# Substitutions in a minibinder against a Flavobacteriales protein

The target is a T9SS type A sorting domain-containing protein from Flavobacteriales.

Target sequence: MRLLSALLLGLMPVLAFGQSHSIDEHELFMSGTVEDIDININTYYNAIDAVQVEWTIVEADIPEGWEFSFCFPNCHPIGVVEANAQFPAASEQYLNCHVYPNGIAGEGILRMQLTTNGAAQDTVTWHASIDAVSGIDHRLTAGIQAFPVPCVGQLQLEGIPAGATVVLQDHAGATVRKLRVTSAQRNVIDKLTPGAYILTTTLDGQIVDRRRILSL

Starting binder sequence: MTKEEAIEKVEKLFKGFIYAEKKAGITSDGPIVEDYKDDLALIFLKLKKEGIDIFYRELYNLFIKILQEL

Structure prediction before any mutation:
Amino acid sequence: MRLLSALLLGLMPVLAFGQSHSIDEHELFMSGTVEDIDININTYYNAIDAVQVEWTIVEADIPEGWEFSFCFPNCHPIGVVEANAQFPAASEQYLNCHVYPNGIAGEGILRMQLTTNGAAQDTVTWHASIDAVSGIDHRLTAGIQAFPVPCVGQLQLEGIPAGATVVLQDHAGATVRKLRVTSAQRNVIDKLTPGAYILTTTLDGQIVDRRRILSL
Amino acid sequence: MTKEEAIEKVEKLFKGFIYAEKKAGITSDGPIVEDYKDDLALIFLKLKKEGIDIFYRELYNLFIKILQEL
Repeated sequence: MRLLSALLLGLMPVLAFGQSHSIDEHELFMSGTVEDIDININTYYNAIDAVQVEWTIVEADIPEGWEFSFCFPNCHPIGVVEANAQFPAASEQYLNCHVYPNGIAGEGILRMQLTTNGAAQDTVTWHASIDAVSGIDHRLTAGIQAFPVPCVGQLQLEGIPAGATVVLQDHAGATVRKLRVTSAQRNVIDKLTPGAYILTTTLDGQIVDRRRILSL
Repeated sequence: MTKEEAIEKVEKLFKGFIYAEKKAGITSDGPIVEDYKDDLALIFLKLKKEGIDIFYRELYNLFIKILQEL
């Protein structure tokens, strides 16, 4: 009894410090069509302690001609299959996989292996499916209104789906307004200087409306 | 327009996007890239329709380069 109790006490504190991270979802599923340029879905890596993370793509079983990239949380160029990062304790880190189908239908997986502090190994697997058939719902685009056009400093927005992002860019392409629409959010753009603009509405990673705006 | 002229215009556009996001206090690359993915796709499709011989990875990697510089 005395030797067993001493061994348990000696091991328990060491084992308790082995929990330096968690990952919210280890299996992710995303789908699209050959008309999609970029499909993606994110999870989160949670640093419990301050950590150094090394990651590598250990499986890329995808149709020939697909491309991919990762953000963790900083985004890497297409073709980067390994990197490292350092995160402070008690931090949540965006972990995202982008797949670029390049007009090619098919199914595939991308698997990332993560090694935390040189010891704790974990994996995240992204499943991607690309159909030959477009899935765009044109009813959403028909319901979106921006008025008056031309406007005098103020633009009303109606029919914007909840969860959509609205971006207004000037003729040089600079973003001058950005709104995330919620069911309770006011849908007005004020104090718009004279000029020509492009209004883009994005929902669930897809552009659902794009139009020209003229302010007088 | 030539491919080189198109890339120069796109580079100016991307600098505008990223400057505005960072001025607004958004500091994580992942959310910025996510917010602009559809804009990148539309620019790519427009350039392809205009006969510019460009790959999507050229636009994406340019956006990432500028994001890292600013």

Every structure here is computed, and every binding outcome is inferred from those models rather than measured.

## Design 1: N61A

Problem: What does the binder substitution N61A do to binding?

Solution: It is predicted to weaken binding greatly. In the parent sequence (the best so far, here the starting binder), N61 of helix 3 rests against target P77 and hydrogen-bonds to the backbone of target I78. With alanine, the binder cannot be placed reliably on the target. A methyl side chain offers less surface and no hydrogen bond, which probably explains the loss. N61 stays.

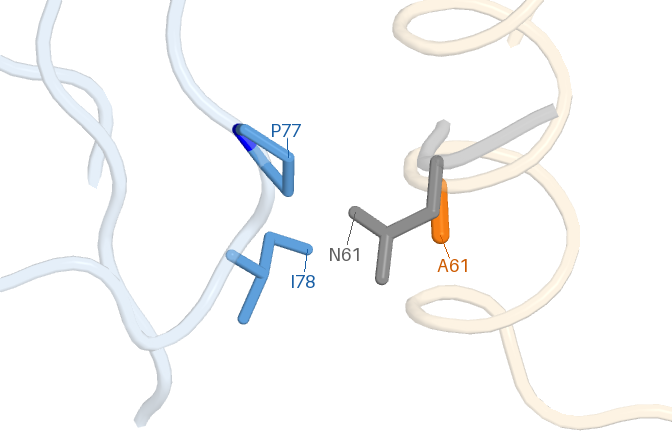
N61A on the parent's pose near target P77 and I78, with the old side chain gray, the new one orange and target residues blue. In every panel, a dashed line is a polar contact in that particular model; the description keeps to bonds found in a majority of the models.

## Design 2: D35Q, A41F and N61S

Problem: Say whether D35Q, A41F and N61S together affect how the binder binds the target.

Solution: They seem to: predicted binding weakens sharply. In the parent's helix 2, D35 has no stable partner and A41 lies against target I37, while N61 of helix 3 meets target P77 and I78. The variant has no dependable pose. Phenylalanine may crowd I37, or serine may fall short of the I78 backbone, but their effects cannot be separated. None is kept.

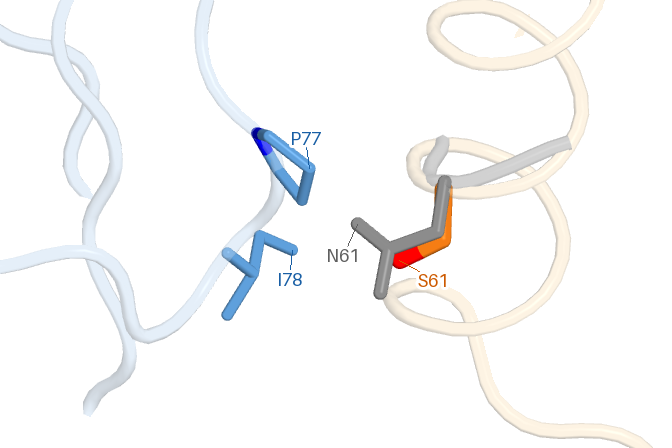
N61S laid onto the parent's pose, with target P77 and I78.

## Design 3: E21M

Problem: Does E21M cost anything in binding to the target?

Solution: No, it is predicted to gain binding. E21 of helix 1 makes no lasting contact, whereas methionine grazes target A196 and the binder shifts position. Trading a charge for a flexible nonpolar chain may suit the surroundings of an alanine, though so light a touch hardly explains the gain. E21M enters the parent sequence.

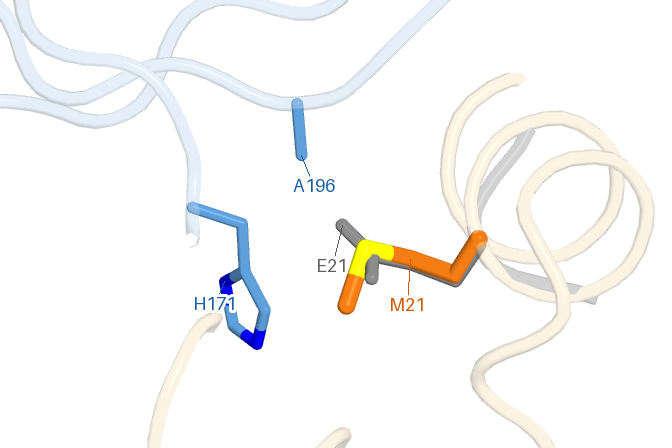
E21M near target H171 and A196, with the old binder laid onto the new pose.

## Design 4: I64M

Problem: What does I64M do to affinity for the target?

Solution: It reduces predicted affinity by a wide margin. I64 of helix 3 nestles against the target loop at C75, H76 and P77, and with methionine no trustworthy placement emerges. Both residues are hydrophobic, so the compact, branched shape of isoleucine may be what this loop favors. I64 stays.

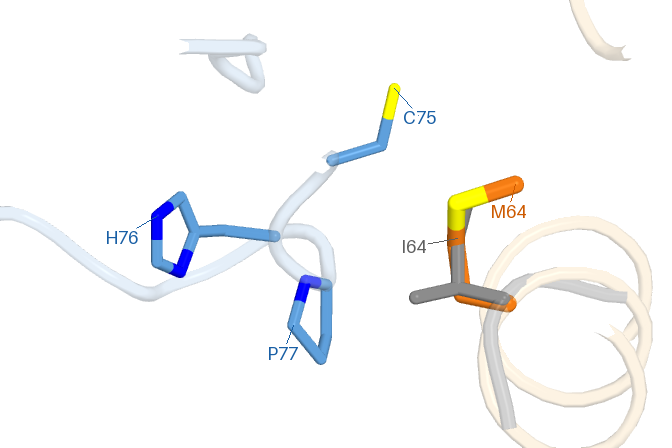
I64M laid onto the parent's pose, with target C75, H76 and P77.

## Design 5: D29E, E34P and I64Y

Problem: What do D29E, E34P and I64Y together do to binding?

Solution: They severely weaken modelled binding. In the parent, D29 of helix 2 lies against target N74 and C75 and hydrogen-bonds to the C75 backbone. Binder E34 hydrogen-bonds to target N40, and binder I64 covers target C75 through P77. The variant's pose is too uncertain to read. Proline could distort helix 2 and tyrosine could crowd the loop, but no single cause is established. All are discarded.

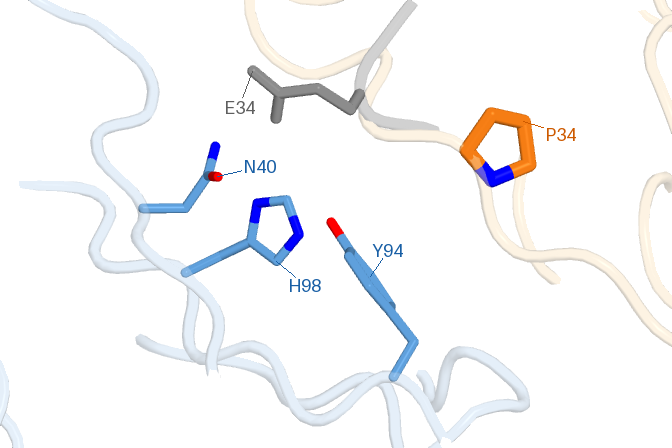
E34P laid onto the parent's pose, with target N40, Y94 and H98.

## Design 6: D29E

Problem: Say whether D29E alone affects how the binder binds the target.

Solution: It seems to: predicted binding improves greatly. Like aspartate, glutamate sits against target N74 and C75 and hydrogen-bonds to the C75 backbone. The pose changes, however, bringing binder P31 onto target Y94 and taking binder I64 off target P77. The extra methylene may let helix 2 settle more favorably while still holding the loop. This also points to E34P, I64Y or the combination as the trouble in design 5. D29E joins E21M in the parent sequence.

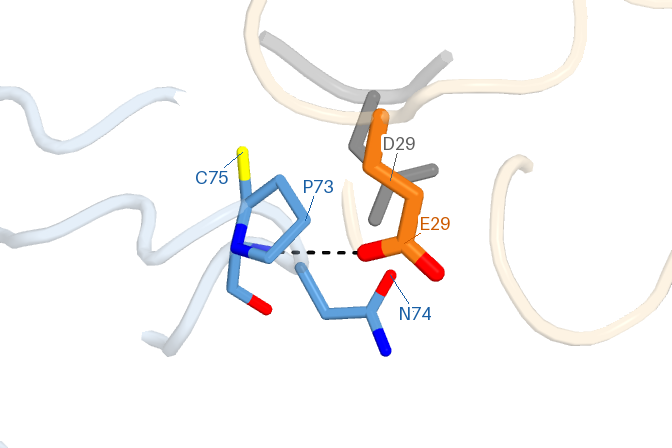
D29E beside target P73, N74 and C75.

## Design 7: K37H

Problem: Does K37H cost anything in binding to the target?

Solution: Yes, some predicted binding is lost. K37 of helix 2 only brushes target D38 and N40, while histidine leans on target H98 in a shifted pose. Binder E34 gives up its hydrogen bond to target N40 to bond with and rest against target Y94, and binder Y60 picks up target P77. The new contacts apparently do not repay the rearrangement. K37 stays.

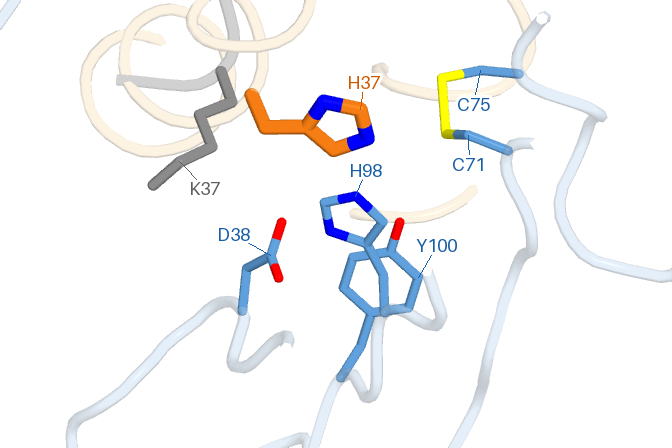
K37H near target D38, H98 and Y100, with the old binder laid onto the new pose.

## Design 8: F44H

Problem: What happens to affinity for the target with F44H?

Solution: Computed affinity falls steeply. F44 of helix 2 presses against target I37, but histidine holds no consistent contact. The binder moves, and its Y60 meets target P77. A smaller, more polar ring is probably a poor partner for the hydrocarbon side chain of I37. F44 stays.

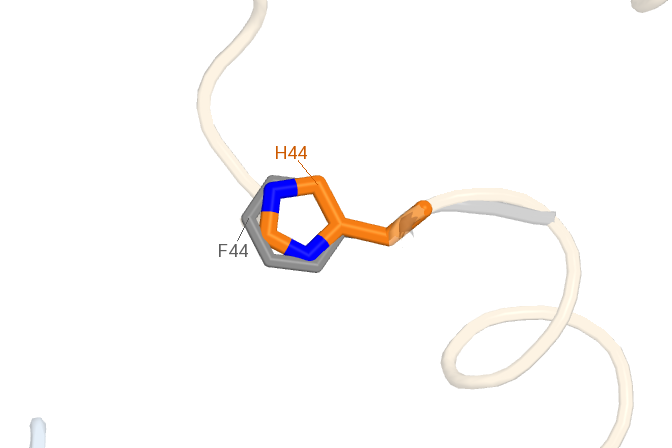
F44H, with the old binder laid onto the new pose and no target residue close enough to draw.

## Design 9: F44I

Problem: What does F44I do to binding?

Solution: It is predicted to weaken binding greatly. The phenyl ring that lies on target I37 is gone, and the binder finds no convincing placement. Because isoleucine is nonpolar, hydrophobicity alone seems insufficient. Taken with F44H, this suggests that the site favors the reach and broad nonpolar face of phenylalanine. The parent sequence is unchanged.

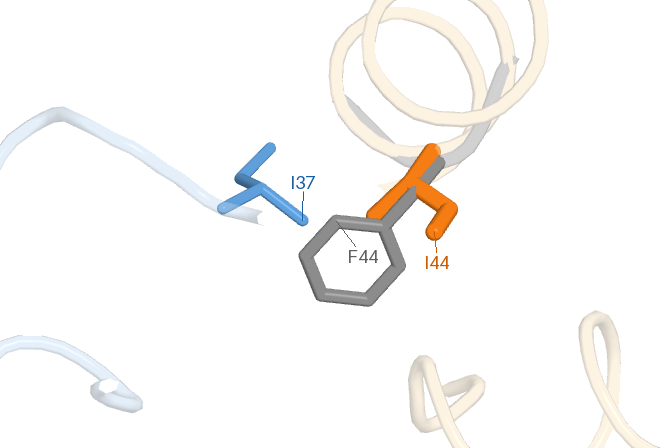
F44I laid onto the parent's pose, with target I37.

## Design 10: Y56V

Problem: Say whether Y56V affects how the binder binds the target.

Solution: It seems to: modelled binding weakens drastically. Y56 of helix 3 spans target I37 and Y100, and the valine variant cannot be positioned with any certainty. Valine is probably too short to bridge those side chains, and its branching near the backbone is also less comfortable in a helix. Y56 stays.

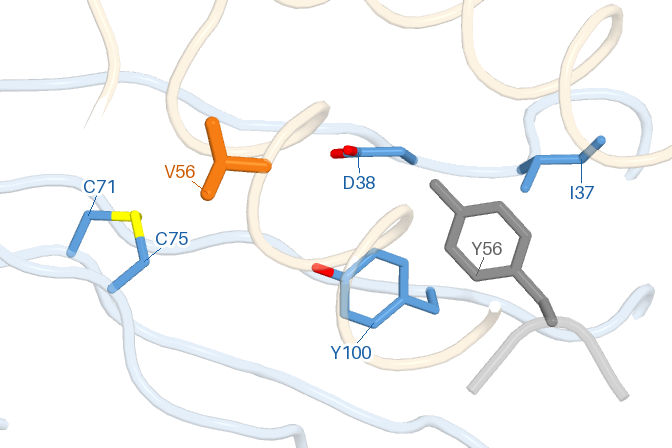
Y56V laid onto the parent's pose, with target residues including I37, D38 and Y100.

## Design 11: I64S

Problem: Does I64S cost anything in binding to the target?

Solution: Yes, the predicted loss is large. In the current parent, I64 rests only on target C75, yet serine leaves the binder without a reliable pose. A small polar group likely cannot replace that nonpolar cover. Since methionine also fares badly here, both shape and hydrophobicity appear to matter. I64 stays.

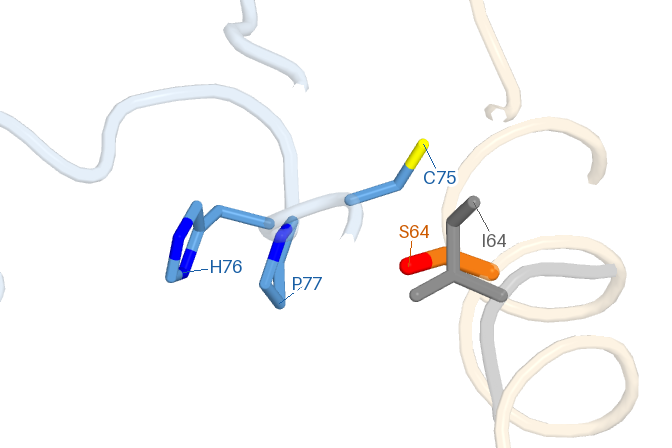
I64S laid onto the parent's pose, with target C75, H76 and P77.

## Design 12: G30F

Problem: What does G30F do to affinity for the target?

Solution: It sharply reduces expected affinity. G30 of helix 2 forms a backbone-to-backbone hydrogen bond with target P73, whereas phenylalanine finds no steady partner. As the pose shifts, binder E29 stops packing against target C75, and binder E34 switches its hydrogen bond from target N40 to N96. Binder Y60 gains a hydrogen bond to the target's H76 backbone and contact with P77. Glycine, having no side chain, probably permits a close approach that a bulky ring prevents. G30 stays.

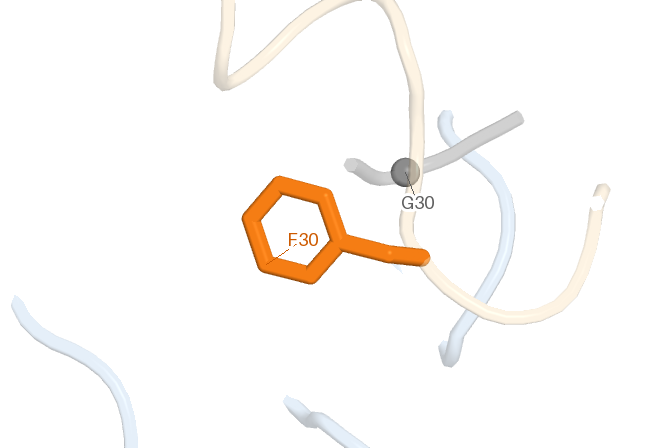
G30F, with the old binder laid onto the new pose and no target residue close enough to draw.

## Design 13: K37M

Problem: What does K37M do to binding?

Solution: It greatly weakens predicted binding. Where lysine skims target D38 and N40, methionine packs against them, and binder E34 again trades its hydrogen bond with target N40 for one with Y94. Binder Y60 adds contacts with the target's H76 backbone and P77. Both replacements of K37 remove a positive charge near acidic D38 and redirect E34, so either effect may outweigh the added packing. K37 stays.

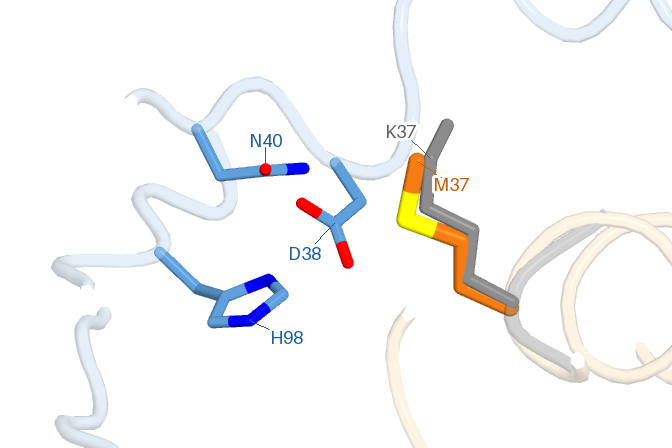
K37M near target D38, N40 and H98, with the old binder laid onto the new pose.

## Design 14: G30S, P31E and V33Y

Problem: Say whether G30S, P31E and V33Y together affect how the binder binds the target.

Solution: They seem to: computed binding is much weaker. All lie in helix 2. S30 still hydrogen-bonds to the backbone of target P73 and also touches target Y94, but E31 loses the contact that proline makes with Y94. Y33 keeps valine's contact with target C75, reaches target H98 and hydrogen-bonds to target D38.

Elsewhere, binder Y60 and I64 gain target P77, and Y60 bonds to the backbone of target H76. Against this, binder E29 loses its packing on target C75, and binder E34 its bond to target N40. The lost interactions may matter more than the added ones, though no one substitution can be blamed. None is kept.

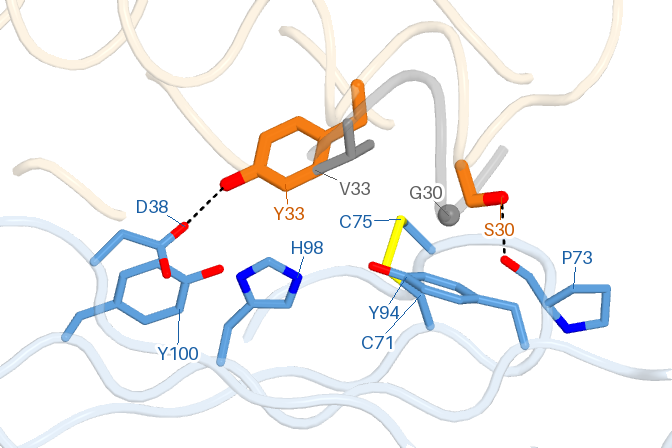
G30S and V33Y among target residues including D38, P73, C75, Y94 and H98.

## Design 15: Y60F

Problem: Does Y60F cost anything in binding to the target?

Solution: Yes, binding is predicted to drop. Y60 of helix 3 lies against target S69, I78 and Y100 and hydrogen-bonds to S69. Phenylalanine preserves the packing but lacks the hydroxyl for that bond. The pose also shifts, returning binder I64 to target P77. The hydroxyl thus appears to add something beyond the ring's contribution. Y60 stays.

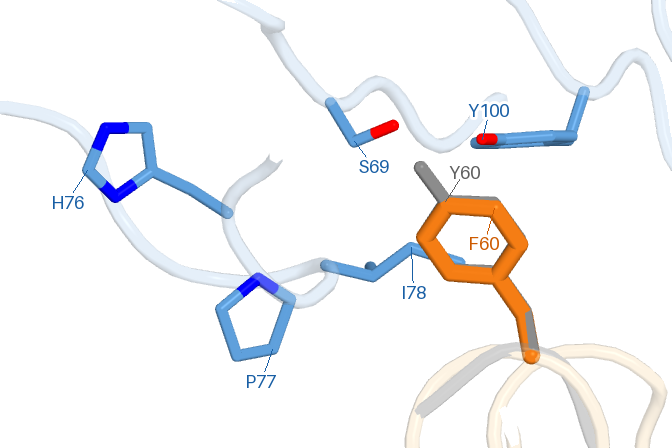
Y60F near target S69, I78 and Y100, with the old binder laid onto the new pose.

## Design 16: F14Y, Y19K and L42D

Problem: What do F14Y, Y19K and L42D together do to affinity for the target?

Solution: They raise predicted affinity. Positions 14 and 19 of helix 1 have no persistent target contact before or after. Neither does L42 of helix 2, but aspartate there forms a salt bridge with target R211. That charge pair is the most visible explanation, although the substitutions are not tested separately and the helix 1 changes could act through the binder's fold. All three enter the parent sequence.

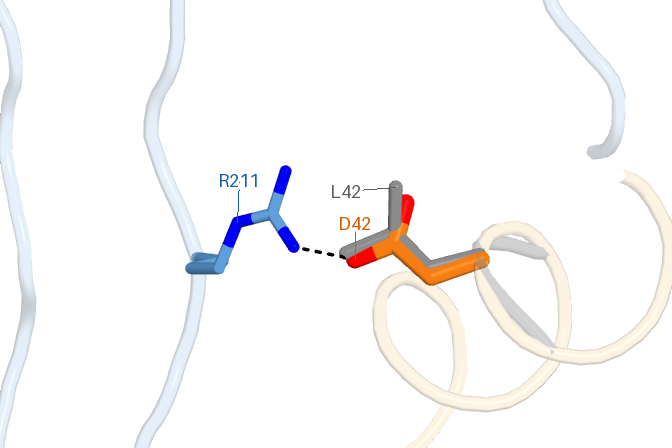
L42D near target R211, with the old binder laid onto the new pose.

## Design 17: L13M

Problem: What does L13M do to binding?

Solution: Nothing notable; predicted binding holds about steady. L13 of helix 1 makes glancing contact with target V149 and P150, which methionine does not maintain. So marginal a contact probably contributes little. The parent sequence keeps L13.

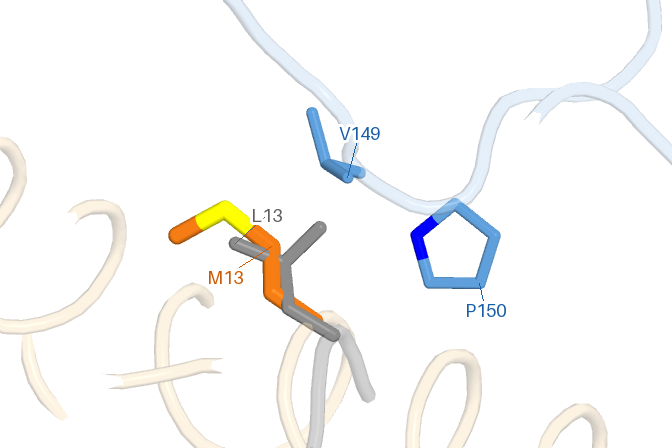
L13M beside target V149 and P150.

## Design 18: E58F

Problem: Say whether E58F affects how the binder binds the target.

Solution: It seems to: modelled binding weakens. Neither glutamate nor phenylalanine at this helix 3 position steadily engages the target, yet the salt bridge between binder D42 and target R211 disappears. That loss may account for the decline, but the contacts do not show how position 58 brings it about. E58 stays.

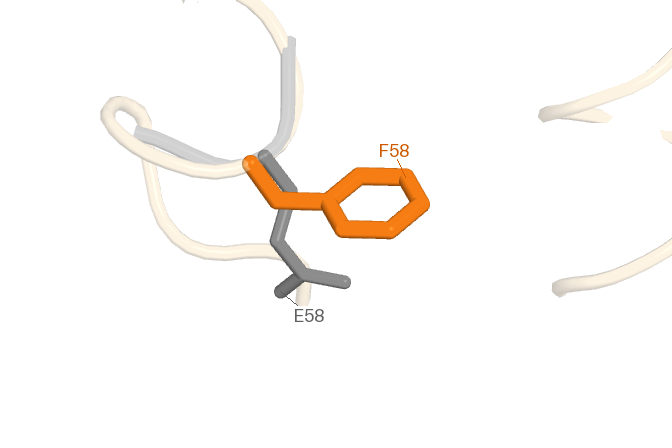
E58F, with no target residue close enough to draw.

## The best design

Design 16 is the best overall, carrying F14Y, Y19K, E21M, D29E and L42D. It is predicted to bind far better than the starting binder, and its interface is modelled with confidence.

Final binder sequence: MTKEEAIEKVEKLYKGFIKAMKKAGITSEGPIVEDYKDDLADIFLKLKKEGIDIFYRELYNLFIKILQEL

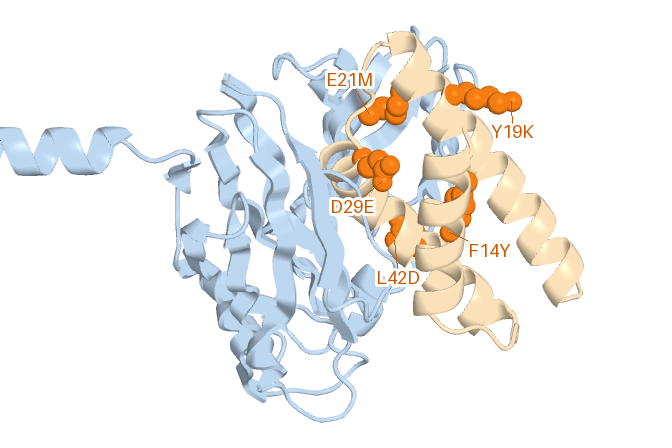
The whole final complex, with the target pale blue, the binder pale orange and the side chains that differ from the start as orange spheres.

## What this target wants from a binder

The predictions favor a close fit along the target loop from P73 to I78. On binder helix 2, this means glutamate at 29, the one substitution with a large predicted gain, and glycine at 30 for a close backbone approach. Beside them, P31 and V33 rest on target Y94 and C75. On helix 3, the models prefer tyrosine at 60 to hydrogen-bond with target S69, asparagine at 61 for the backbone of target I78, and isoleucine at 64 against target C75. Around target I37, they favor large aromatic side chains, namely binder F44 and Y56.

Polar and charged partners complete the modelled interface: binder E34 with target N40, binder K37 near target D38, and binder D42 with target R211. Salt bridges also join binder R57 to target E67 and binder D35 to target R212, though neither is tested alone. Methionine is preferred to glutamate at binder position 21, for reasons the contacts leave unclear.

The predictions argue against bulk at binder position 30, smaller side chains at 44, 56 or 61, removing the charge at 37 or the hydroxyl at 60, and treating hydrophobic residues as interchangeable at 44 or 64. Even a position outside the interface, such as 58, can matter. New contacts are no guarantee of progress either: every design here that gains some while losing the bond from binder E34 to target N40 is predicted to bind less well.